# Nanobody mutations against a Flavonifractor PH domain-containing protein

Target, a PH domain-containing protein from Flavonifractor (possibly a single domain of it): MAEAFRPLRTAQDMYDYCKTFQMGTGTFKSWSVKHLSVIEDEVKPNEYILTVFIGICNGFNSAYAITSERIIIAQKNLIGSKVRSISLKFINDISLRKDLLHGYIQVDTMKEQFTVSVLRNCADNIYECIHTALKMAEELSSTKNQTIAAPSAADEIAKFKQLLDNGAITQDEFDAKKRQLLGI

Starting nanobody, numbered sequentially along the chain: QVQLVESGGGPVEAGGSLRLSCAASGRTSRAFYLAWFRQAPGKEREFLSVLFVGGSSASIADSVKGRFTMSRDPAKITVYLQMNGLKPEDTAVYYCAAYRLVLDSGGNIVQGFVDWGQGTQVTVSS

Predicted complex (target, then binder):
Amino acid sequence: MAEAFRPLRTAQDMYDYCKTFQMGTGTFKSWSVKHLSVIEDEVKPNEYILTVFIGICNGFNSAYAITSERIIIAQKNLIGSKVRSISLKFINDISLRKDLLHGYIQVDTMKEQFTVSVLRNCADNIYECIHTALKMAEELSSTKNQTIAAPSAADEIAKFKQLLDNGAITQDEFDAKKRQLLGI
Amino acid sequence: QVQLVESGGGPVEAGGSLRLSCAASGRTSRAFYLAWFRQAPGKEREFLSVLFVGGSSASIADSVKGRFTMSRDPAKITVYLQMNGLKPEDTAVYYCAAYRLVLDSGGNIVQGFVDWGQGTQVTVSS
């Protein structure tokens, strides 16, 4: 999992993320990839997945993504797919309760309230990742609204040069990012 | 930015044990995960383990499962790699890394292991 910078985008990316970081109900089956493919199809080009997990709500296993704009809830069954979403602006509260075997993430919104069951050992991680993702989405909105100066291309190139020198990224990855930052 | 400092490396005899430490500081609230990697001379960097910064459950790479465990100090942002049954092929520089989201200048959100420590050398003699 020591990859260069990339968006969390494809069903396989999300599956690998969930396996690596234990974001779900335990064992990840091939059907989990099918739920995640529904998320992949739903996410808009300028929308970014911040975190993703697999959980059970009302007896049904589903994929849950927190994006820069919304929560996406996606499910693939034998005959079709279901998807719904809730804008982050409508979220009132997200809380966690645990018992011996499971964690229960309660999502309270202006439109609906639901509870997602996950494996107890994964629950604290998922809960904290949800809150970190929500905070990041809020910071992104505030930053754009305040016209805060982005770091210059030179500042960003210097930071990425540090990553190259430390071995965190390859020369090819640095060169690609440098071209992106310079608009070439 | 998360500053990471590894310690606890050094020489050890085959079959021995070492405990590596990684102290994290700076803007740690932005880091989702801390991980251990290693790099042997002439080889590519190898993932070893990862743990959510606030959690207790760790994922361990198959290559070291049963010998290495990862844990954290609940009182501070410090993670450990306990290495048992060390073999000469475990000789490498061991790195701590922080996984976080990054907003680039184009407004894109990317994620990955962004912050890295300088590493600590582990040398296992036969």

All structures here, and every effect reported for a mutation, come from computational prediction rather than measurement.

## Contacts across the three CDRs

Step 1 pairs V50R in CDR2 with F113I in CDR3, and the variant scores far below the starting design. Binder V50 originally rests against target F21, while binder F113 only grazes target A2 and F5. The variant cannot be placed reliably, so its new contacts are unknown. A long, charged arginine may be a poor substitute at a small hydrophobic contact, but either mutation could be responsible. The starting sequence remains the working design.

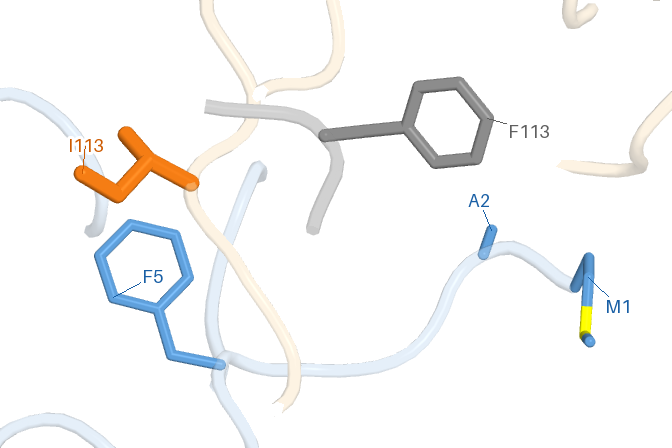
F113I near target M1, A2 and F5, overlaid on the earlier pose, with the old side chain gray, the new one orange and target residues blue. Only one of the repeated predictions is pictured each time, with dashes for its possible hydrogen bonds; the text goes by what most predictions agree on, which may be fewer bonds.

Step 2, R30S with V50I, is predicted to weaken binding. In CDR1, R30 lies against target M136 and forms a salt bridge with target E139; serine has neither the reach nor the charge to do the same. Isoleucine keeps position 50 hydrophobic but adds bulk beside target F21. With no dependable pose and two changes at once, the cause stays open, and both are dropped.

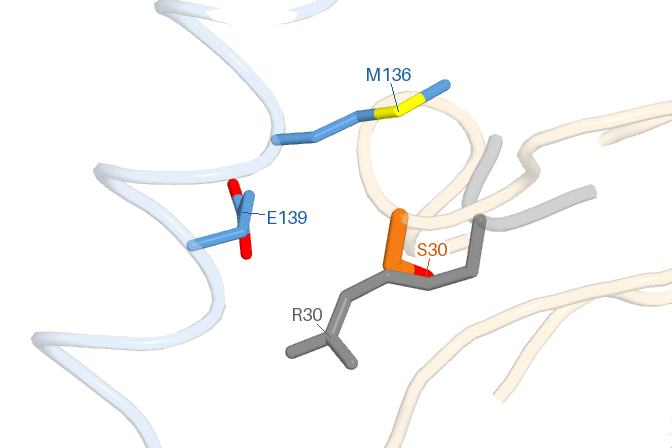
R30S beside target M136 and E139.

In step 3, I109T is predicted to be damaging and is not kept. This CDR3 isoleucine sits against target Y48 and L140. Threonine is also branched, but it is smaller and brings a hydroxyl to a largely nonpolar site. That mismatch is a plausible explanation, although the variant's binding mode is uncertain.

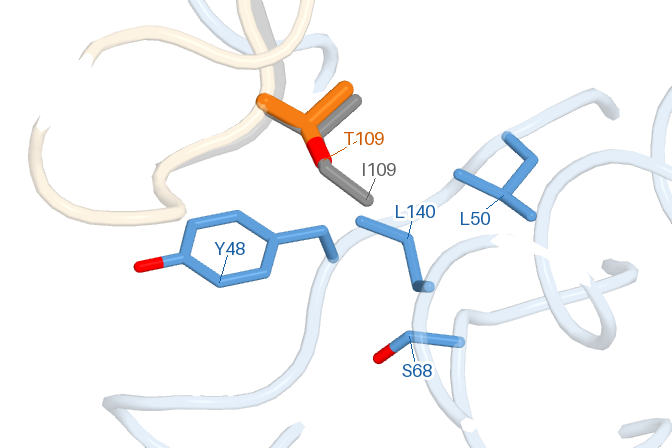
I109T overlaid on the earlier pose, among target Y48, L50, S68 and L140.

Step 4 combines Y99I and Q111V in CDR3, giving what is expected to be a much weaker binder. Binder Y99 contacts the ring of target F21. Binder Q111 pairs backbone to backbone with target R6, leans on target L8 and hydrogen bonds to the backbone of target I49. Valine has no side-chain amide to offer, and isoleucine has no aromatic face. No trustworthy pose emerges to separate these losses, and the pair is discarded.

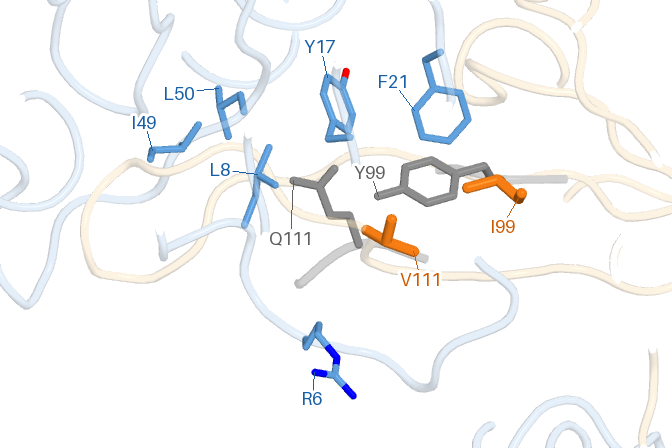
Y99I and Q111V overlaid on the earlier pose, with target R6, L8, Y17, F21, I49 and L50.

Y99G alone, in step 5, also scores far below the working design. Glycine removes the whole side chain that meets target F21 and makes the base of CDR3 more flexible. The complex is no longer modelled with confidence, and lost packing or a looser loop could each account for that. Y99 stays.

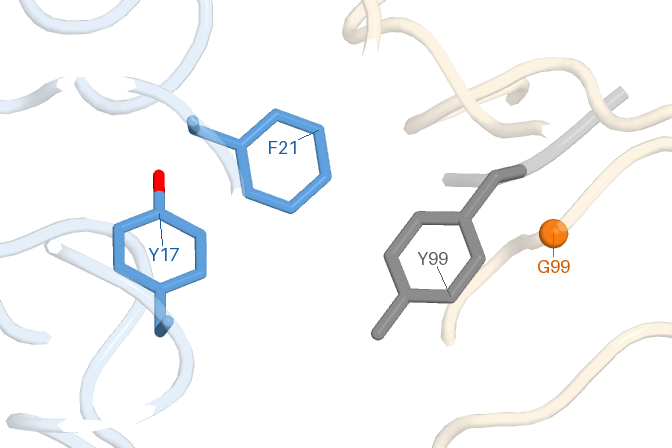
Y99G next to target Y17 and F21.

For step 6, Y33V and F52S together are predicted to weaken binding sharply. Y33, in CDR1, hydrogen bonds to target Y17 and touches target F21 and C129. F52, in CDR2, covers target N125, E128 and C129. Shrinking both rings at once may leave too little contact with this helix, but the variant has no reliable pose and neither mutation is tested alone. Both are reverted.

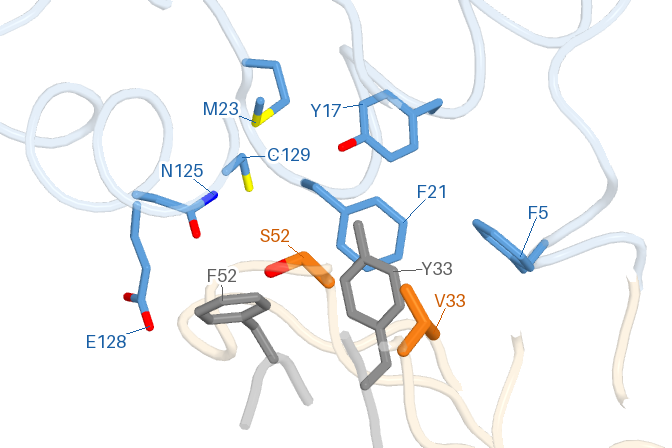
Y33V and F52S with target residues including Y17, F21, N125, E128 and C129.

Step 7 tries I109V, which is predicted to be tolerated, scoring about level with the working design. Valine keeps isoleucine's contacts with target Y48 and L140. Elsewhere, binder F47 picks up target T20, and binder R30 loses touch with target M136. Valine and threonine are nearly the same size, so the contrast with step 3 suggests that nonpolar character matters more here than one extra carbon. With no gain, I109 is retained.

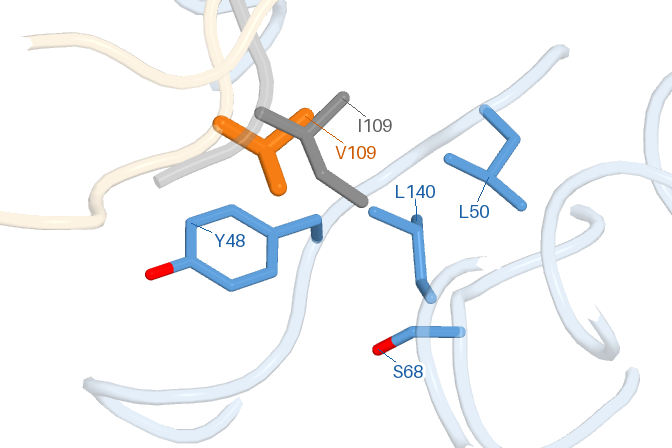
I109V among target Y48, L50, S68 and L140.

With V50G in step 8, the nanobody is expected to be a weaker binder, so valine stays. Glycine has no side chain to set against target F21, and it also favors β-strand structure less than valine does. The pose is too uncertain to tell which matters, but this time position 50 is implicated on its own.

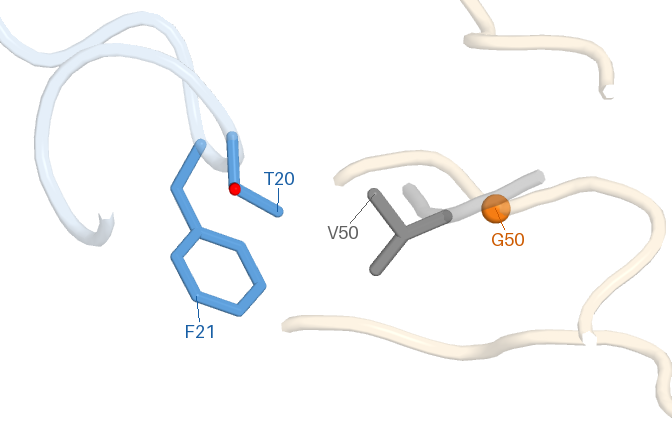
V50G beside target T20 and F21.

Step 9, G107Y, scores below the working design and is set aside. This CDR3 glycine only brushes target Y48, so little direct contact is at stake. The old contacts do not explain the result, and no credible new pose is available. The loop may need glycine's backbone freedom, or it may lack room for a ring.

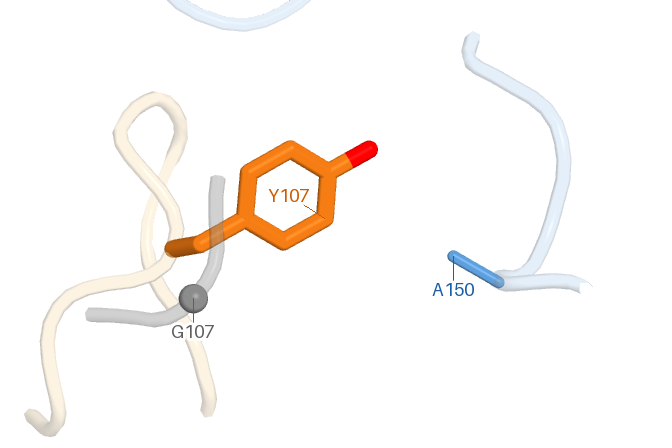
G107Y overlaid on the earlier pose, with target A150.

## CDR2 at the target's N125 and E128

In step 10, F52N is predicted to strengthen binding substantially. The phenylalanine lies across target N125, E128 and C129. Asparagine gives up C129, stays against E128 and adds a hydrogen bond to N125, while binder V102 gains contact with target F5. N125 and E128 are polar, so a compact amide probably suits them better than a ring with no hydrogen-bonding groups. F52N becomes part of the working design.

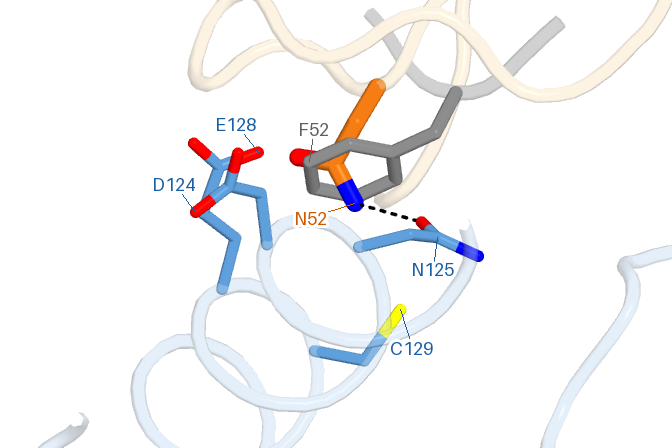
F52N with target D124, N125, E128 and C129.

## CDR3 and neighboring positions in CDR1 and CDR2

Step 11 introduces Y33A and Q111S, a pair predicted to be severely damaging. In the updated working design, binder Y33 contacts target F21, N125 and C129 and hydrogen bonds to N125. Binder Q111 keeps its R6 and L8 contacts and bonds to the backbone of both target I49 and L50. Alanine removes the ring, and serine is probably too short to span glutamine's partners. The variant has no convincing pose, the damage cannot be divided between the mutations, and neither is kept.

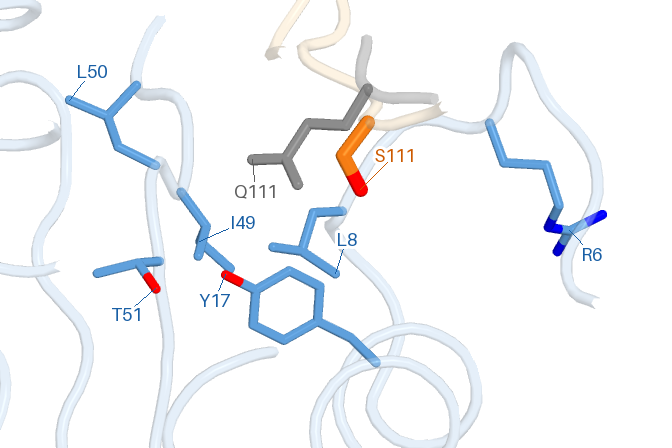
Q111S overlaid on the earlier pose, with target R6, L8, Y17, I49, L50 and T51.

Y99K plus N108T, step 12, is expected to make a far weaker binder and is also dropped. Binder Y99 now sits against both target Y17 and F21, and binder N108 against target Y48. Lysine trades a flat ring for a flexible, charged chain, while threonine adds branching close to the loop backbone. The first change fits the sensitivity seen with Y99G, but the pose is unresolved and N108T may contribute.

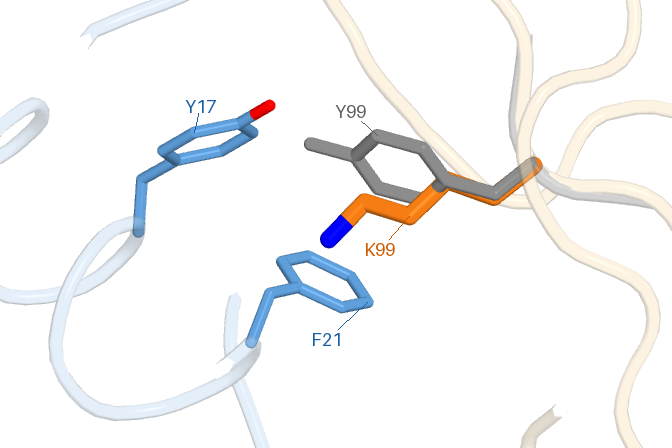
Y99K overlaid on the earlier pose, beside target Y17 and F21.

Step 13 makes G54R in CDR2, and it scores below the working design. Glycine is only just within reach of target E128. Arginine could pair with that acid, yet here it merely skims target E128 and T132, and the nanobody shifts. Binder Y33 gains a hydrogen bond to target Y17, and binder Q111 gains contact with target P7 and a bond to the L8 backbone. However, binder Y99, V102 and N108 lose contact with target Y17, F5 and Y48, respectively. Those losses may outweigh the gains when no salt bridge forms. G54 stays in the working design.

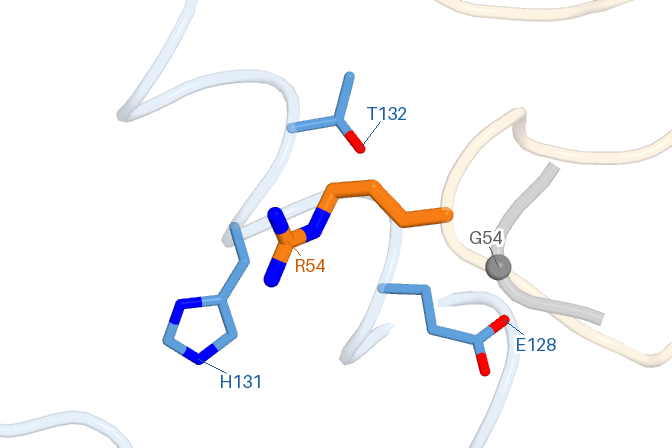
G54R near target E128, H131 and T132.

In step 14, Y99F with G112T is predicted to weaken binding greatly. Phenylalanine keeps the ring that faces target Y17 and F21 and removes only the hydroxyl. Threonine puts a branched side chain on a CDR3 position where glycine makes only glancing contact with target A4. Crowding or backbone strain at 112 is possible, so this result, which comes without a reliable pose, does not establish that the hydroxyl is needed. Neither change is carried forward.

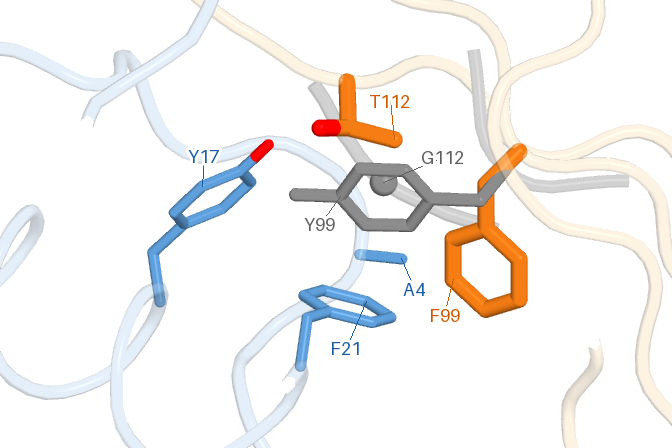
Y99F and G112T overlaid on the earlier pose, with target A4, Y17 and F21.

## CDR1 and CDR2 along the target's helices

Step 15 tests Y33F alone, and predicted binding is essentially unchanged. The ring still meets target F21 and C129 and now touches target Y17, while the packing and hydrogen bond with target N125 disappear. Binder S57 gains a hydrogen bond to the backbone of target N121. The hydroxyl therefore looks dispensable, though the working design keeps Y33 after this step.

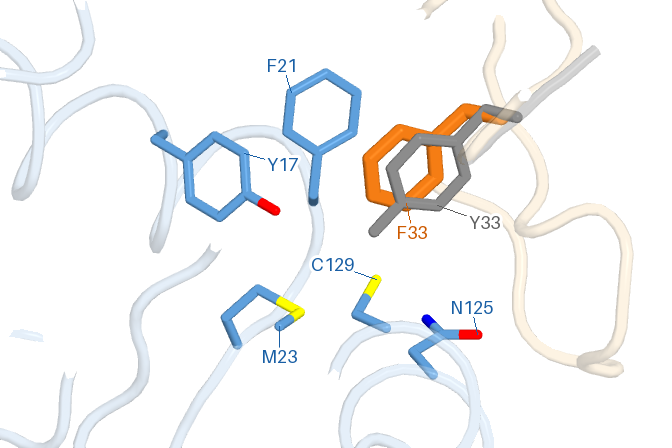
Y33F among target Y17, F21, M23, N125 and C129.

Y33T, in step 16, is likewise predicted to be tolerated and is not adopted. Of tyrosine's partners, threonine keeps only target F21, and the nanobody settles differently. Binder V50 reaches target T20, binder N52 hydrogen bonds to the F21 backbone, and binder A58 meets target Q22. Meanwhile, binder R30 loses its salt bridge with target E139, and binder F32 leaves target C129 and T132. The new contacts appear to offset the lost ones, so a ring at 33 is not a strict requirement.

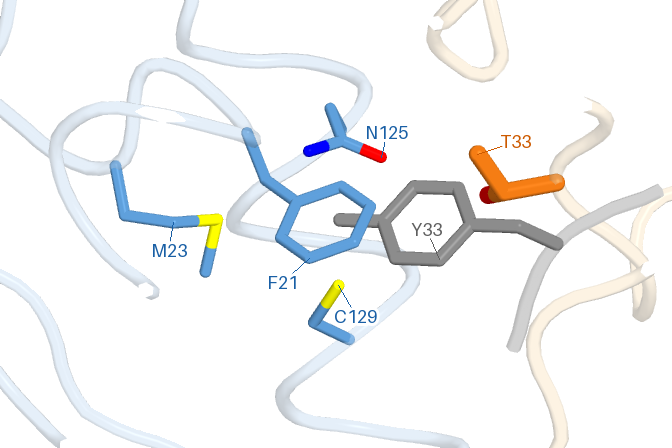
Y33T with target F21, M23, N125 and C129.

Step 17 combines Y33F and G54R, and the pair is predicted to be advantageous. Binder F33 holds on to target F21 and C129 without the tyrosine's link to N125. The pose shifts, and binder R54 now lies against target E128 and forms a salt bridge with it. Binder S57 bonds to the target N121 backbone, while binder V102 loses target F5 and binder Q111 loses its bond to the target L50 backbone.

Separately, Y33F is neutral and G54R scores lower, so the gain belongs to the combination. One reading is that removing the hydroxyl lets the nanobody sit where arginine can reach E128 properly. Both mutations enter the working design.

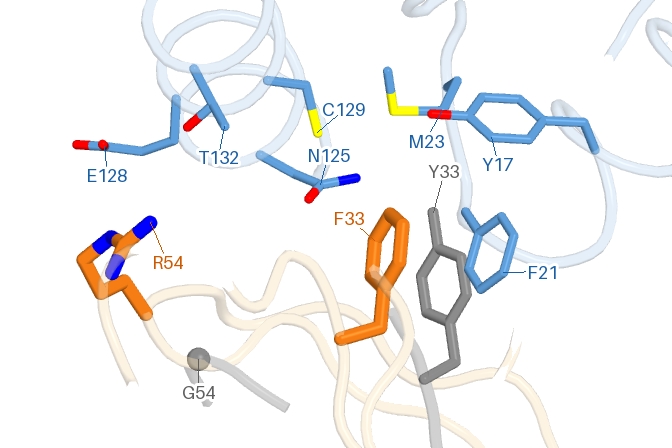
Y33F and G54R with target residues including Y17, F21, N125, E128, C129 and T132.

In step 18, R30I scores above the working design and is kept. By this point the arginine's contribution is its salt bridge with target E139. Isoleucine gives that up and nestles against target M136, while binder S56 gains contact with target D124. Hydrophobic packing on methionine may be worth more than the ion pair. In the resulting model binder R27 pairs with E139, so the acid still has a partner.

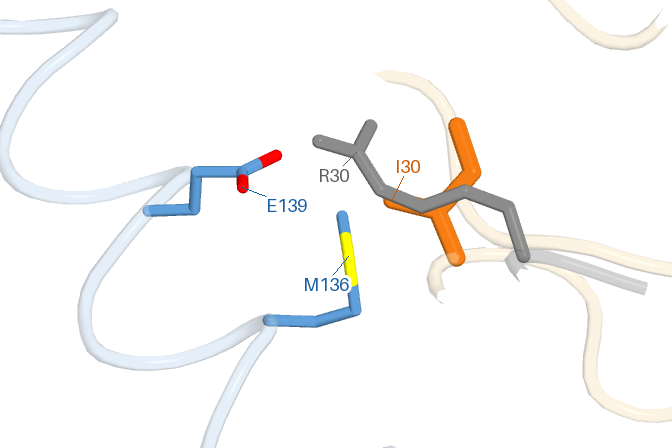
R30I beside target M136 and E139.

## The interface as a whole

The best design carries R30I, Y33F, F52N and G54R. It scores far above the start and has a confidently predicted interface.

Its sequence: QVQLVESGGGPVEAGGSLRLSCAASGRTSIAFFLAWFRQAPGKEREFLSVLNVRGSSASIADSVKGRFTMSRDPAKITVYLQMNGLKPEDTAVYYCAAYRLVLDSGGNIVQGFVDWGQGTQVTVSS

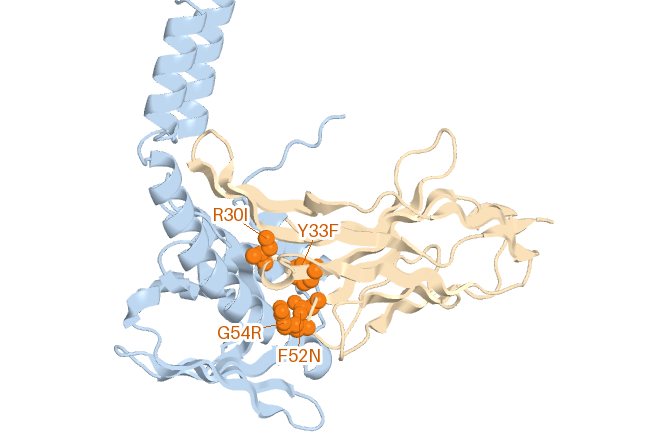
The whole final complex, with the target pale blue, the binder pale orange and side chains that differ from the start as orange spheres.

The predictions favor a nonpolar center around target Y17, F21 and C129, covered by binder F33, V50 and Y99. Keep valine at 50 and tyrosine at 99, since glycine at either is predicted to be damaging. Position 33 is more forgiving, though phenylalanine is the residue that works with R54.

Along the adjoining target helix, they favor matching the local chemistry: a small amide at binder 52 near target N125, arginine at 54 near target E128 when paired with F33, and a hydrophobic side chain at 30 against target M136. The packing of N52 and R54 persists in the final model, but their hydrogen bond and salt bridge are not seen there, so those individual bonds are less certain.

In CDR3, the predictions favor isoleucine or valine at 109 against target Y48 and L140. Binder Q111, which ties the loop to the target backbone at R6 and I49, looks worth preserving, although it is only ever changed alongside another residue. The changes to avoid are a polar threonine at 109, a bulky ring in place of G107, and arginine at 54 while position 33 is still tyrosine.